# Editing a minibinder against very short patch repair endonuclease

The binder covered a surface of bacterial very short patch repair endonuclease where tryptophans and phenylalanines, contributed by loops and a helix, lay among charged side chains. All structures and outcomes described here were computed, and no affinity was measured.

Target sequence: MDIYSSDKRKDIMSKISGKEIKPEIVVRKFLFSQGFRYRKNVKYLPGKPDIVLKKHKVIIFVNGCFWHGHNCKAGKLPSTRKEFWENKIGNTGKRDFKNQAELAGLGWKVIVIWQCELKNKELKSERLQKLVEEIRS

Starting binder, 84 residues: QEEYERLLRNRRYLDISEVIKALFENAGSEDMSRKLEAFVLDEGRVEEFQDVLDEGNVNALYRFLRRVFGDYAPEILRIILALL

Folding the sequences together gives this model.
Amino acid sequence: MDIYSSDKRKDIMSKISGKEIKPEIVVRKFLFSQGFRYRKNVKYLPGKPDIVLKKHKVIIFVNGCFWHGHNCKAGKLPSTRKEFWENKIGNTGKRDFKNQAELAGLGWKVIVIWQCELKNKELKSERLQKLVEEIRS
Amino acid sequence: QEEYERLLRNRRYLDISEVIKALFENAGSEDMSRKLEAFVLDEGRVEEFQDVLDEGNVNALYRFLRRVFGDYAPEILRIILALL
């Protein structure tokens, strides 16, 4: 059950105390709890992926919905300076597409997890279970 | 249990995107808006801002706001505190 070191268990328990944590940490903690081996923040790959599972040839991006232009409530642009924001978010989208296409061309399976998918317990559980299936497929 | 869950929902990670949206919606002048646009284009500064928010130290936050936004720091701090 508890396969973690004392320091790791303490860190996990502090996150369970109800404090919100960064989306990428949520995903990493889950993967670790499921026994996956991964490297984090791999800067030499296109897009500097958040999580790389070499054994499975899988790359996971954990994207902020606003900054990456997700079509959801959290991704809604500010009501002011719309041209500025459309240009900034549009440029990020082009960069994301190019990076993901390059990774796919190198043989990686690219999985994107959006911040809004981790918003509450129910959504998070559903998305993380799907993630396991995606990694193994 | 309901009271406990309500308090948990009020304890949250304050994402920089939430802050940025609020600042653009509440900017009181064109000059403030232009400073915010310039700030957003500096990804290093945006990352630094998020780090300062994560620290949870209001004095460190105010010093950062003074350094980056000058005289707009009090107004920006007020907007941030209203999000909590």

Initially, the binder's second and third helices lay against target Phe66, Trp67, Phe84 and Trp85, while its first helix and the following loop reached target Lys19, Glu20 and Lys22. Each round edited the best design so far, called the parent, and was compared with it.

## Round 1: Leu41Val and Asp54Ser

With Leu41Val and Asp54Ser, predicted affinity fell. In the binder's third helix, Val41 still met target Phe84, but in the fourth, serine gave up the aspartate's salt bridge to target Lys22. Losing that charge pair was a plausible cause, although the binder also shifted.

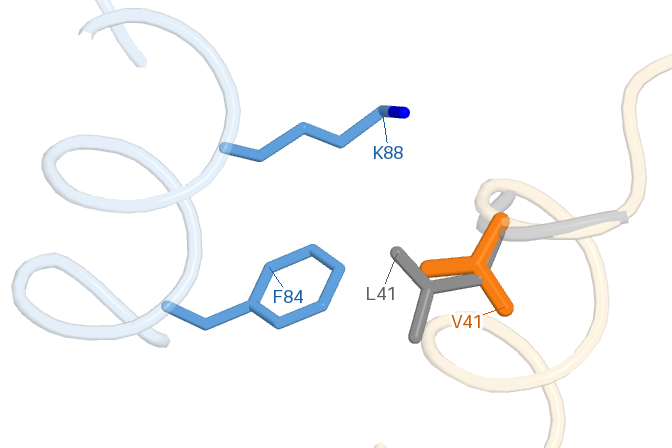
Leu41Val beside target Phe84 and Lys88, with the old side chain gray, the new one orange and target residues blue. Throughout, dashed lines are the polar contacts of just the one model drawn; the text counts only contacts that most of the models share.

## Round 2: Ile20Lys and Leu41Met

Ile20Lys and Leu41Met were predicted to destabilize the complex severely. The variant could not be placed reliably, so its contacts were unknown. Ile20, in the binder's second helix, had rested against target Trp67 and Trp85, where a charge would probably be costly to bury.

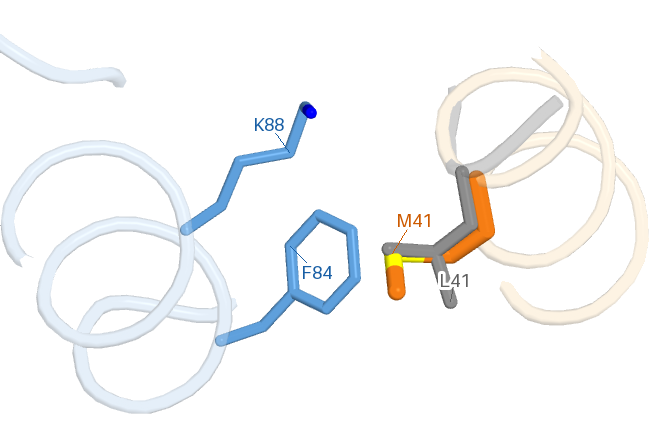
Leu41Met, overlaid on the parent's pose, near target Phe84 and Lys88.

## Round 3: Arg12His and Glu30Thr

Pairing Arg12His with Glu30Thr decreased predicted affinity. The binder's loop gained a contact between His12 and target Glu20, but its third helix lost both the Glu30 salt bridge and the Ser33 contact with target Arg81. Those losses may have outweighed the gain.

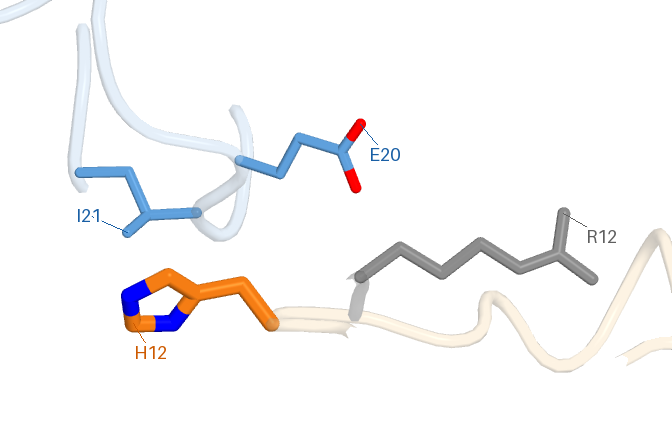
Arg12His beside target Glu20 and Ile21.

## Round 4: Glu25Met and Leu41Ile

Glu25Met and Leu41Ile were predicted to destabilize the complex. Binder Glu25 had hydrogen-bonded to the backbone and side chain of target Ser79, whereas methionine found no lasting partner. Binder Ile41 stayed against target Phe84, making the lost hydrogen bonds the likelier explanation.

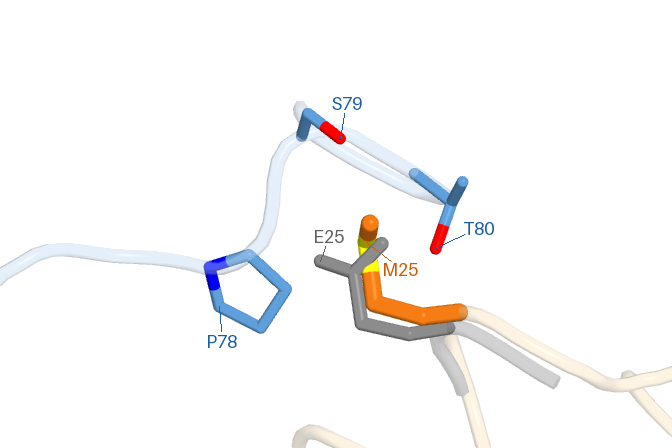
Glu25Met beside target Pro78, Ser79 and Thr80.

## Round 5: Ile16Asp and Ile20Val

After Ile16Asp and Ile20Val, predicted affinity rose, and this variant became the parent. In the binder's second helix, Ile16 had only grazed target Trp67; aspartate lay against it and formed a hydrogen bond, as suits the indole NH of a tryptophan. The smaller binder Val20 retained target Trp67 and Trp85, and in the shifted pose binder Glu43 gained a salt bridge to target Lys88. Neither edit could be credited alone.

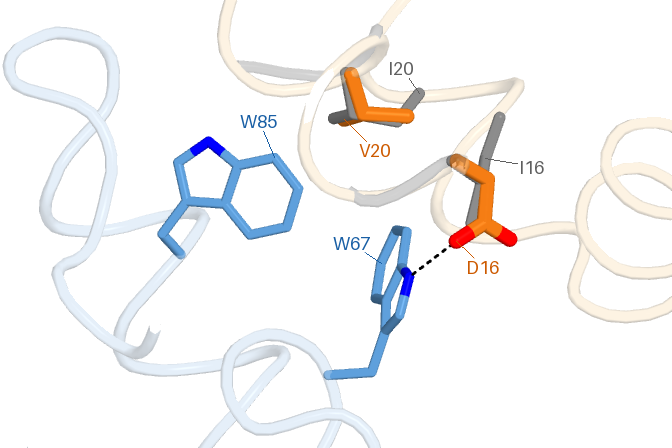
Ile16Asp and Ile20Val beside target Trp67 and Trp85.

## Round 6: Leu7Lys and Arg12Gly

Leu7Lys with Arg12Gly increased predicted affinity, and both were carried forward. Binder position 7, in the first helix, had no persistent target contact before or after. Glycine gave up most of the arginine's contact with target Glu20, but neighbouring binder Arg11 gained a salt bridge and a backbone-to-backbone hydrogen bond with that residue. Glycine's conformational freedom may have allowed this arrangement.

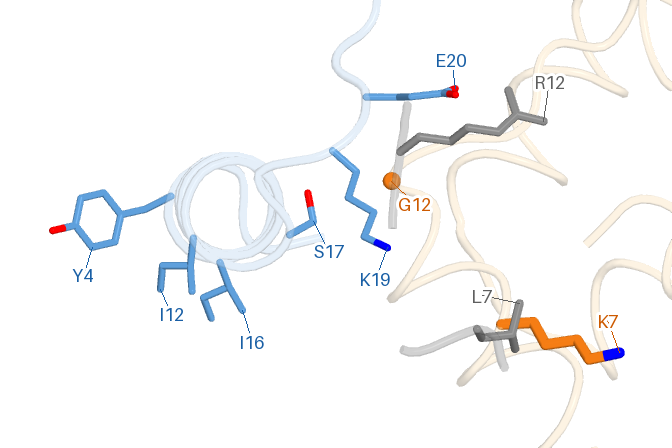
Arg12Gly and Leu7Lys with target residues including Tyr4, Lys19 and Glu20.

## Round 7: Tyr13Ile and Phe24Leu

When Tyr13Ile and Phe24Leu were introduced, predicted affinity fell sharply. The binder's loop tyrosine had spanned target Glu20 through Pro23, while isoleucine reached only Ile21. Binder Leu24 kept target Pro78 and Trp85 but lost Thr80, Arg81 and Phe84, and binder Glu25 parted from target Ser79. Weakening two regions at once probably explained the large decline.

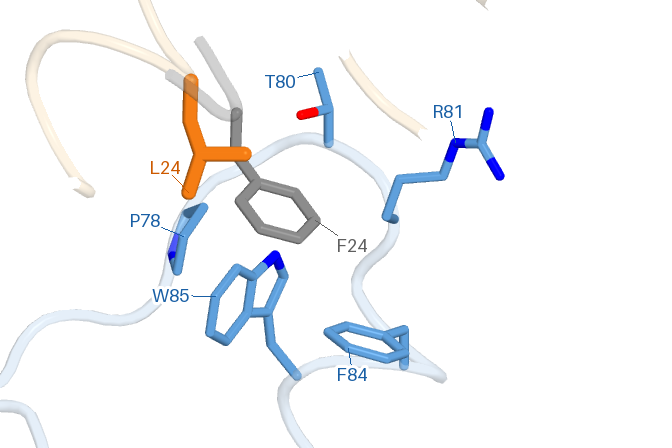
Phe24Leu among target Pro78, Arg81, Phe84 and Trp85.

## Round 8: Asn10Val and Lys21Met

Asn10Val and Lys21Met left predicted affinity essentially unchanged, and the parent was retained. Binder position 10 remained peripheral. At binder position 21, methionine kept target Phe66 and exchanged a hydrogen bond to the target Ala74 backbone for nonpolar contacts with target Leu77 and Pro78, apparently an even trade.

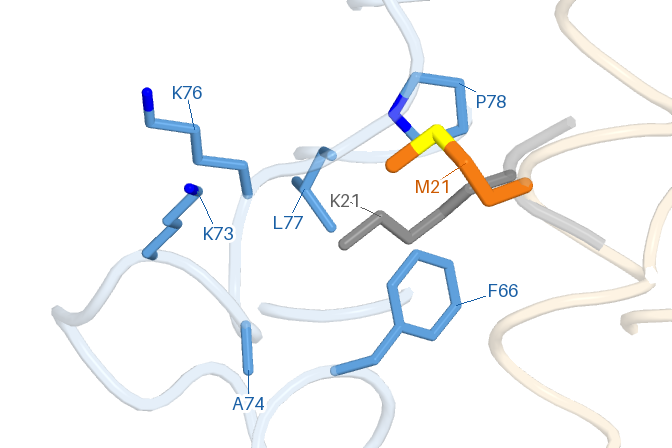
Lys21Met near target Phe66, Ala74, Leu77 and Pro78.

## Round 9: Phe24Ser and Glu43Asp

With Phe24Ser and Glu43Asp, predicted affinity held steady, and neither was adopted. Binder Ser24 lost much of the ring's packing but added hydrogen bonds to target Thr80 and Trp85, which may have compensated in a way leucine could not. Binder Asp43 preserved the salt bridges to target Lys88 and Arg95.

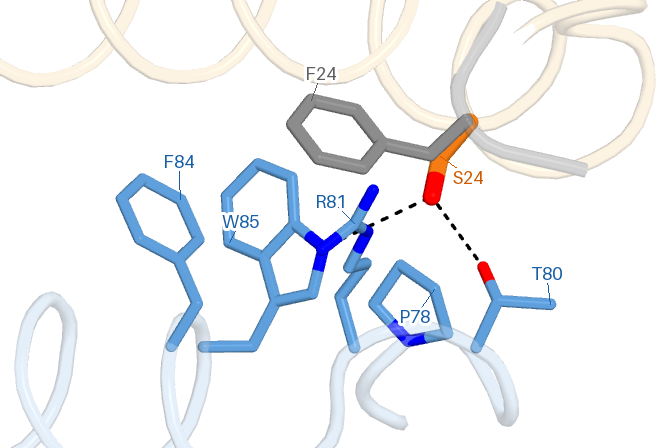
Phe24Ser among target Pro78, Thr80, Phe84 and Trp85.

## Round 10: Glu25Tyr and Glu37Ala

Glu25Tyr and Glu37Ala were predicted to destabilize the complex greatly, leaving no dependable pose. In the parent, binder Glu25 hydrogen-bonded to target Ser79, and binder Glu37 paired with target Arg81 while touching Phe84. Removing both carboxylates probably loosened the hold on this target loop.

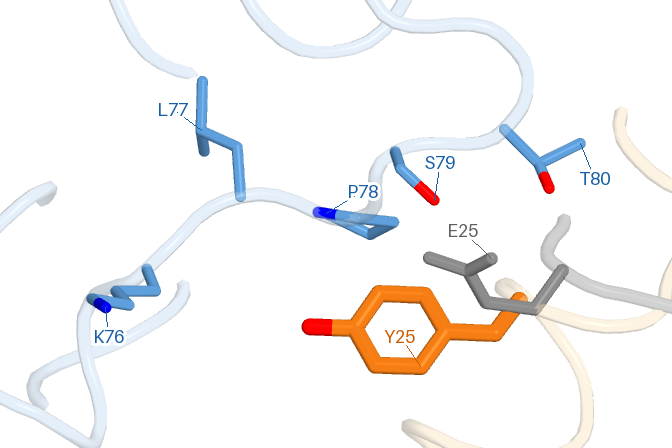
Glu25Tyr beside target Pro78, Ser79 and Thr80.

## Round 11: Arg11Glu and Glu37Asp

Combining Arg11Glu and Glu37Asp decreased predicted affinity markedly. Binder Asp37 kept target Arg81 and Phe84, but binder Glu11 lost both of the arginine's bonds to target Glu20 and brought a like charge near it. The charge reversal seemed the likelier cause, although binder Lys21 and Phe24 also lost hydrogen bonds.

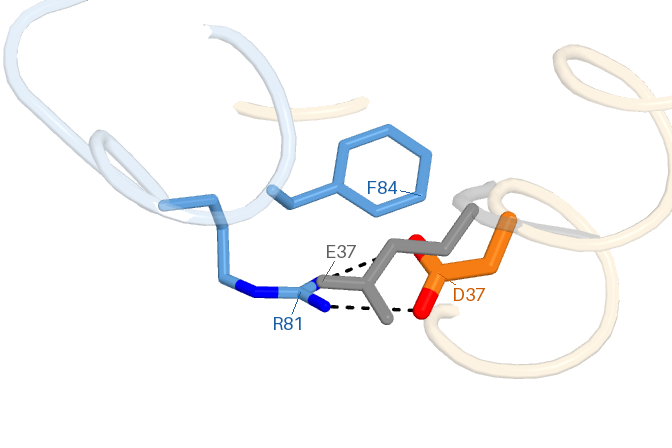
Glu37Asp beside target Arg81 and Phe84.

## Round 12: Arg11Glu and Val20Glu

Arg11Glu with Val20Glu brought a steep fall in predicted affinity. No trustworthy pose emerged, but the parent's contacts suggested two penalties: one new carboxylate would face the target's Glu20, and the other would replace a nonpolar contact with target Trp67 and Trp85.

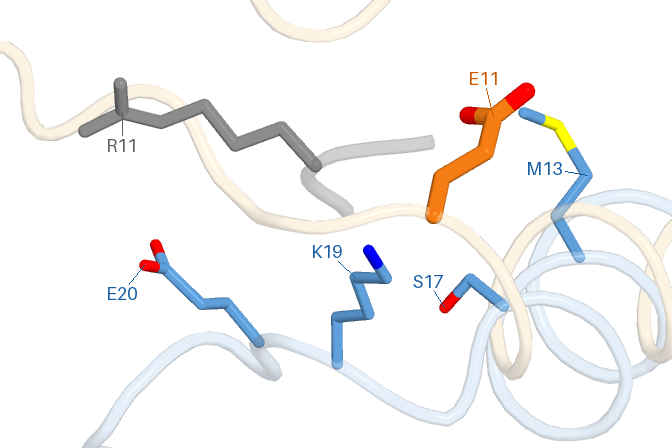
Arg11Glu, overlaid on the parent's pose, near target Lys19 and Glu20.

## Round 13: Arg11Asn and Leu41Arg

Following Arg11Asn and Leu41Arg, predicted affinity decreased. Binder Asn11 merely brushed target Gly18 through Glu20, without the arginine's salt bridge or backbone hydrogen bond, while binder Arg41 still lay against target Phe84. Asparagine's neutrality may explain why the decline was milder than with Arg11Glu, though the accompanying edits differed.

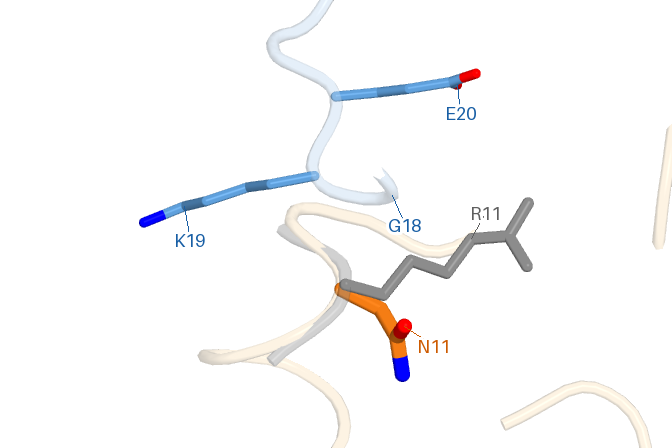
Arg11Asn beside target Gly18, Lys19 and Glu20.

## Round 14: Gly12Ala and Glu30Ile

Gly12Ala and Glu30Ile were predicted to destabilize the complex strongly. Isoleucine removed the salt bridge to target Arg81. Alanine, like glycine, hardly met the target, yet binder Arg11 lost its backbone hydrogen bond to target Glu20, consistent with a loop conformation that favored glycine.

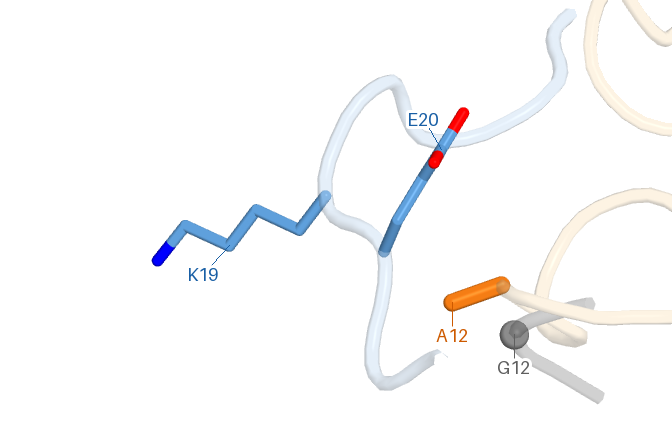
Gly12Ala beside target Lys19 and Glu20.

## Round 15: Val20Thr and Leu41Phe

With Val20Thr and Leu41Phe, predicted affinity fell substantially. Threonine kept valine's contacts with target Trp67 and Trp85 but put a hydroxyl in nonpolar surroundings. Binder Phe41 lost the leucine's contact with target Phe84, and binder Asp16 no longer packed against target Trp67. Added polarity, added bulk or both could have been responsible.

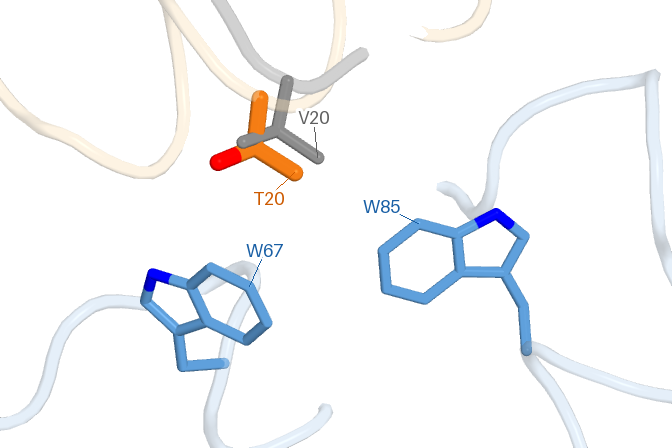
Val20Thr beside target Trp67 and Trp85.

## Round 16: Ser17Gly and Lys21Arg

Ser17Gly and Lys21Arg made little difference to predicted affinity and were not kept. Binder Gly17 largely lost the serine's contacts with target Phe66 and Trp67. Binder Arg21 retained the lysine's interactions while adding target Pro78 and a hydrogen bond to the target Lys76 backbone, perhaps offsetting the loss.

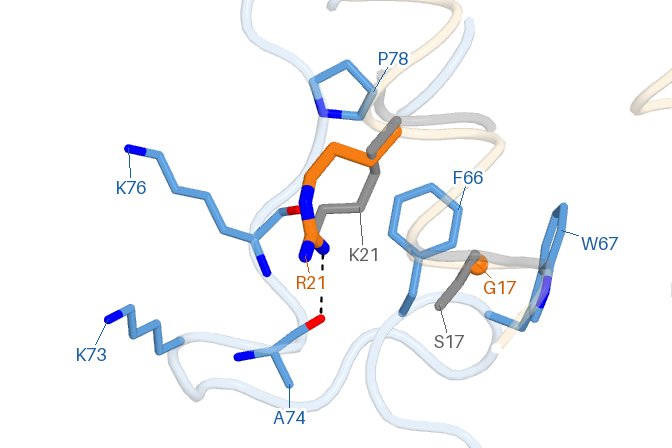
Lys21Arg and Ser17Gly near target Phe66, Trp67, Lys76 and Pro78.

## The resulting design

The best design came from round 6 and carried Leu7Lys, Arg12Gly, Ile16Asp and Ile20Val. Its predicted affinity was far above that of the starting binder, and its interface was modelled with confidence.

Final sequence: QEEYERKLRNRGYLDDSEVVKALFENAGSEDMSRKLEAFVLDEGRVEEFQDVLDEGNVNALYRFLRRVFGDYAPEILRIILALL

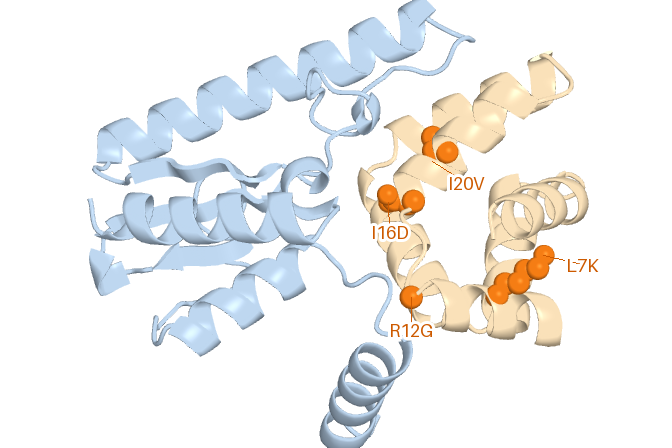
The final complex, with the target pale blue, the binder pale orange and side chains that differ from the start as orange spheres.

At the center of the site, the predictions favored a compact nonpolar side chain at binder position 20 against target Trp67 and Trp85, with binder Asp16 hydrogen-bonding to the former. Leucine was preferred at binder position 41, against target Phe84. Binder Val40 also lay on this patch but was never varied.

Around the edge, they favored complementary polar groups: binder Arg11 for target Glu20, binder Glu25 for target Ser79, acids at binder positions 30 and 37 for target Arg81, an acid at 43 for target Lys88 and Arg95, and binder Asp54 for target Lys22. The binder's loop fared best with a flexible Gly12 and a broad Tyr13. Binder position 21 accepted other long side chains, and position 24 appeared to accept either aromatic packing or serine's hydrogen bonds.

The predictions disfavored charge or polarity at binder position 20, an acid at 11, and removal of the acids facing target Ser79 and Arg81. Because edits always came in pairs, each preference at a single position remained an inference.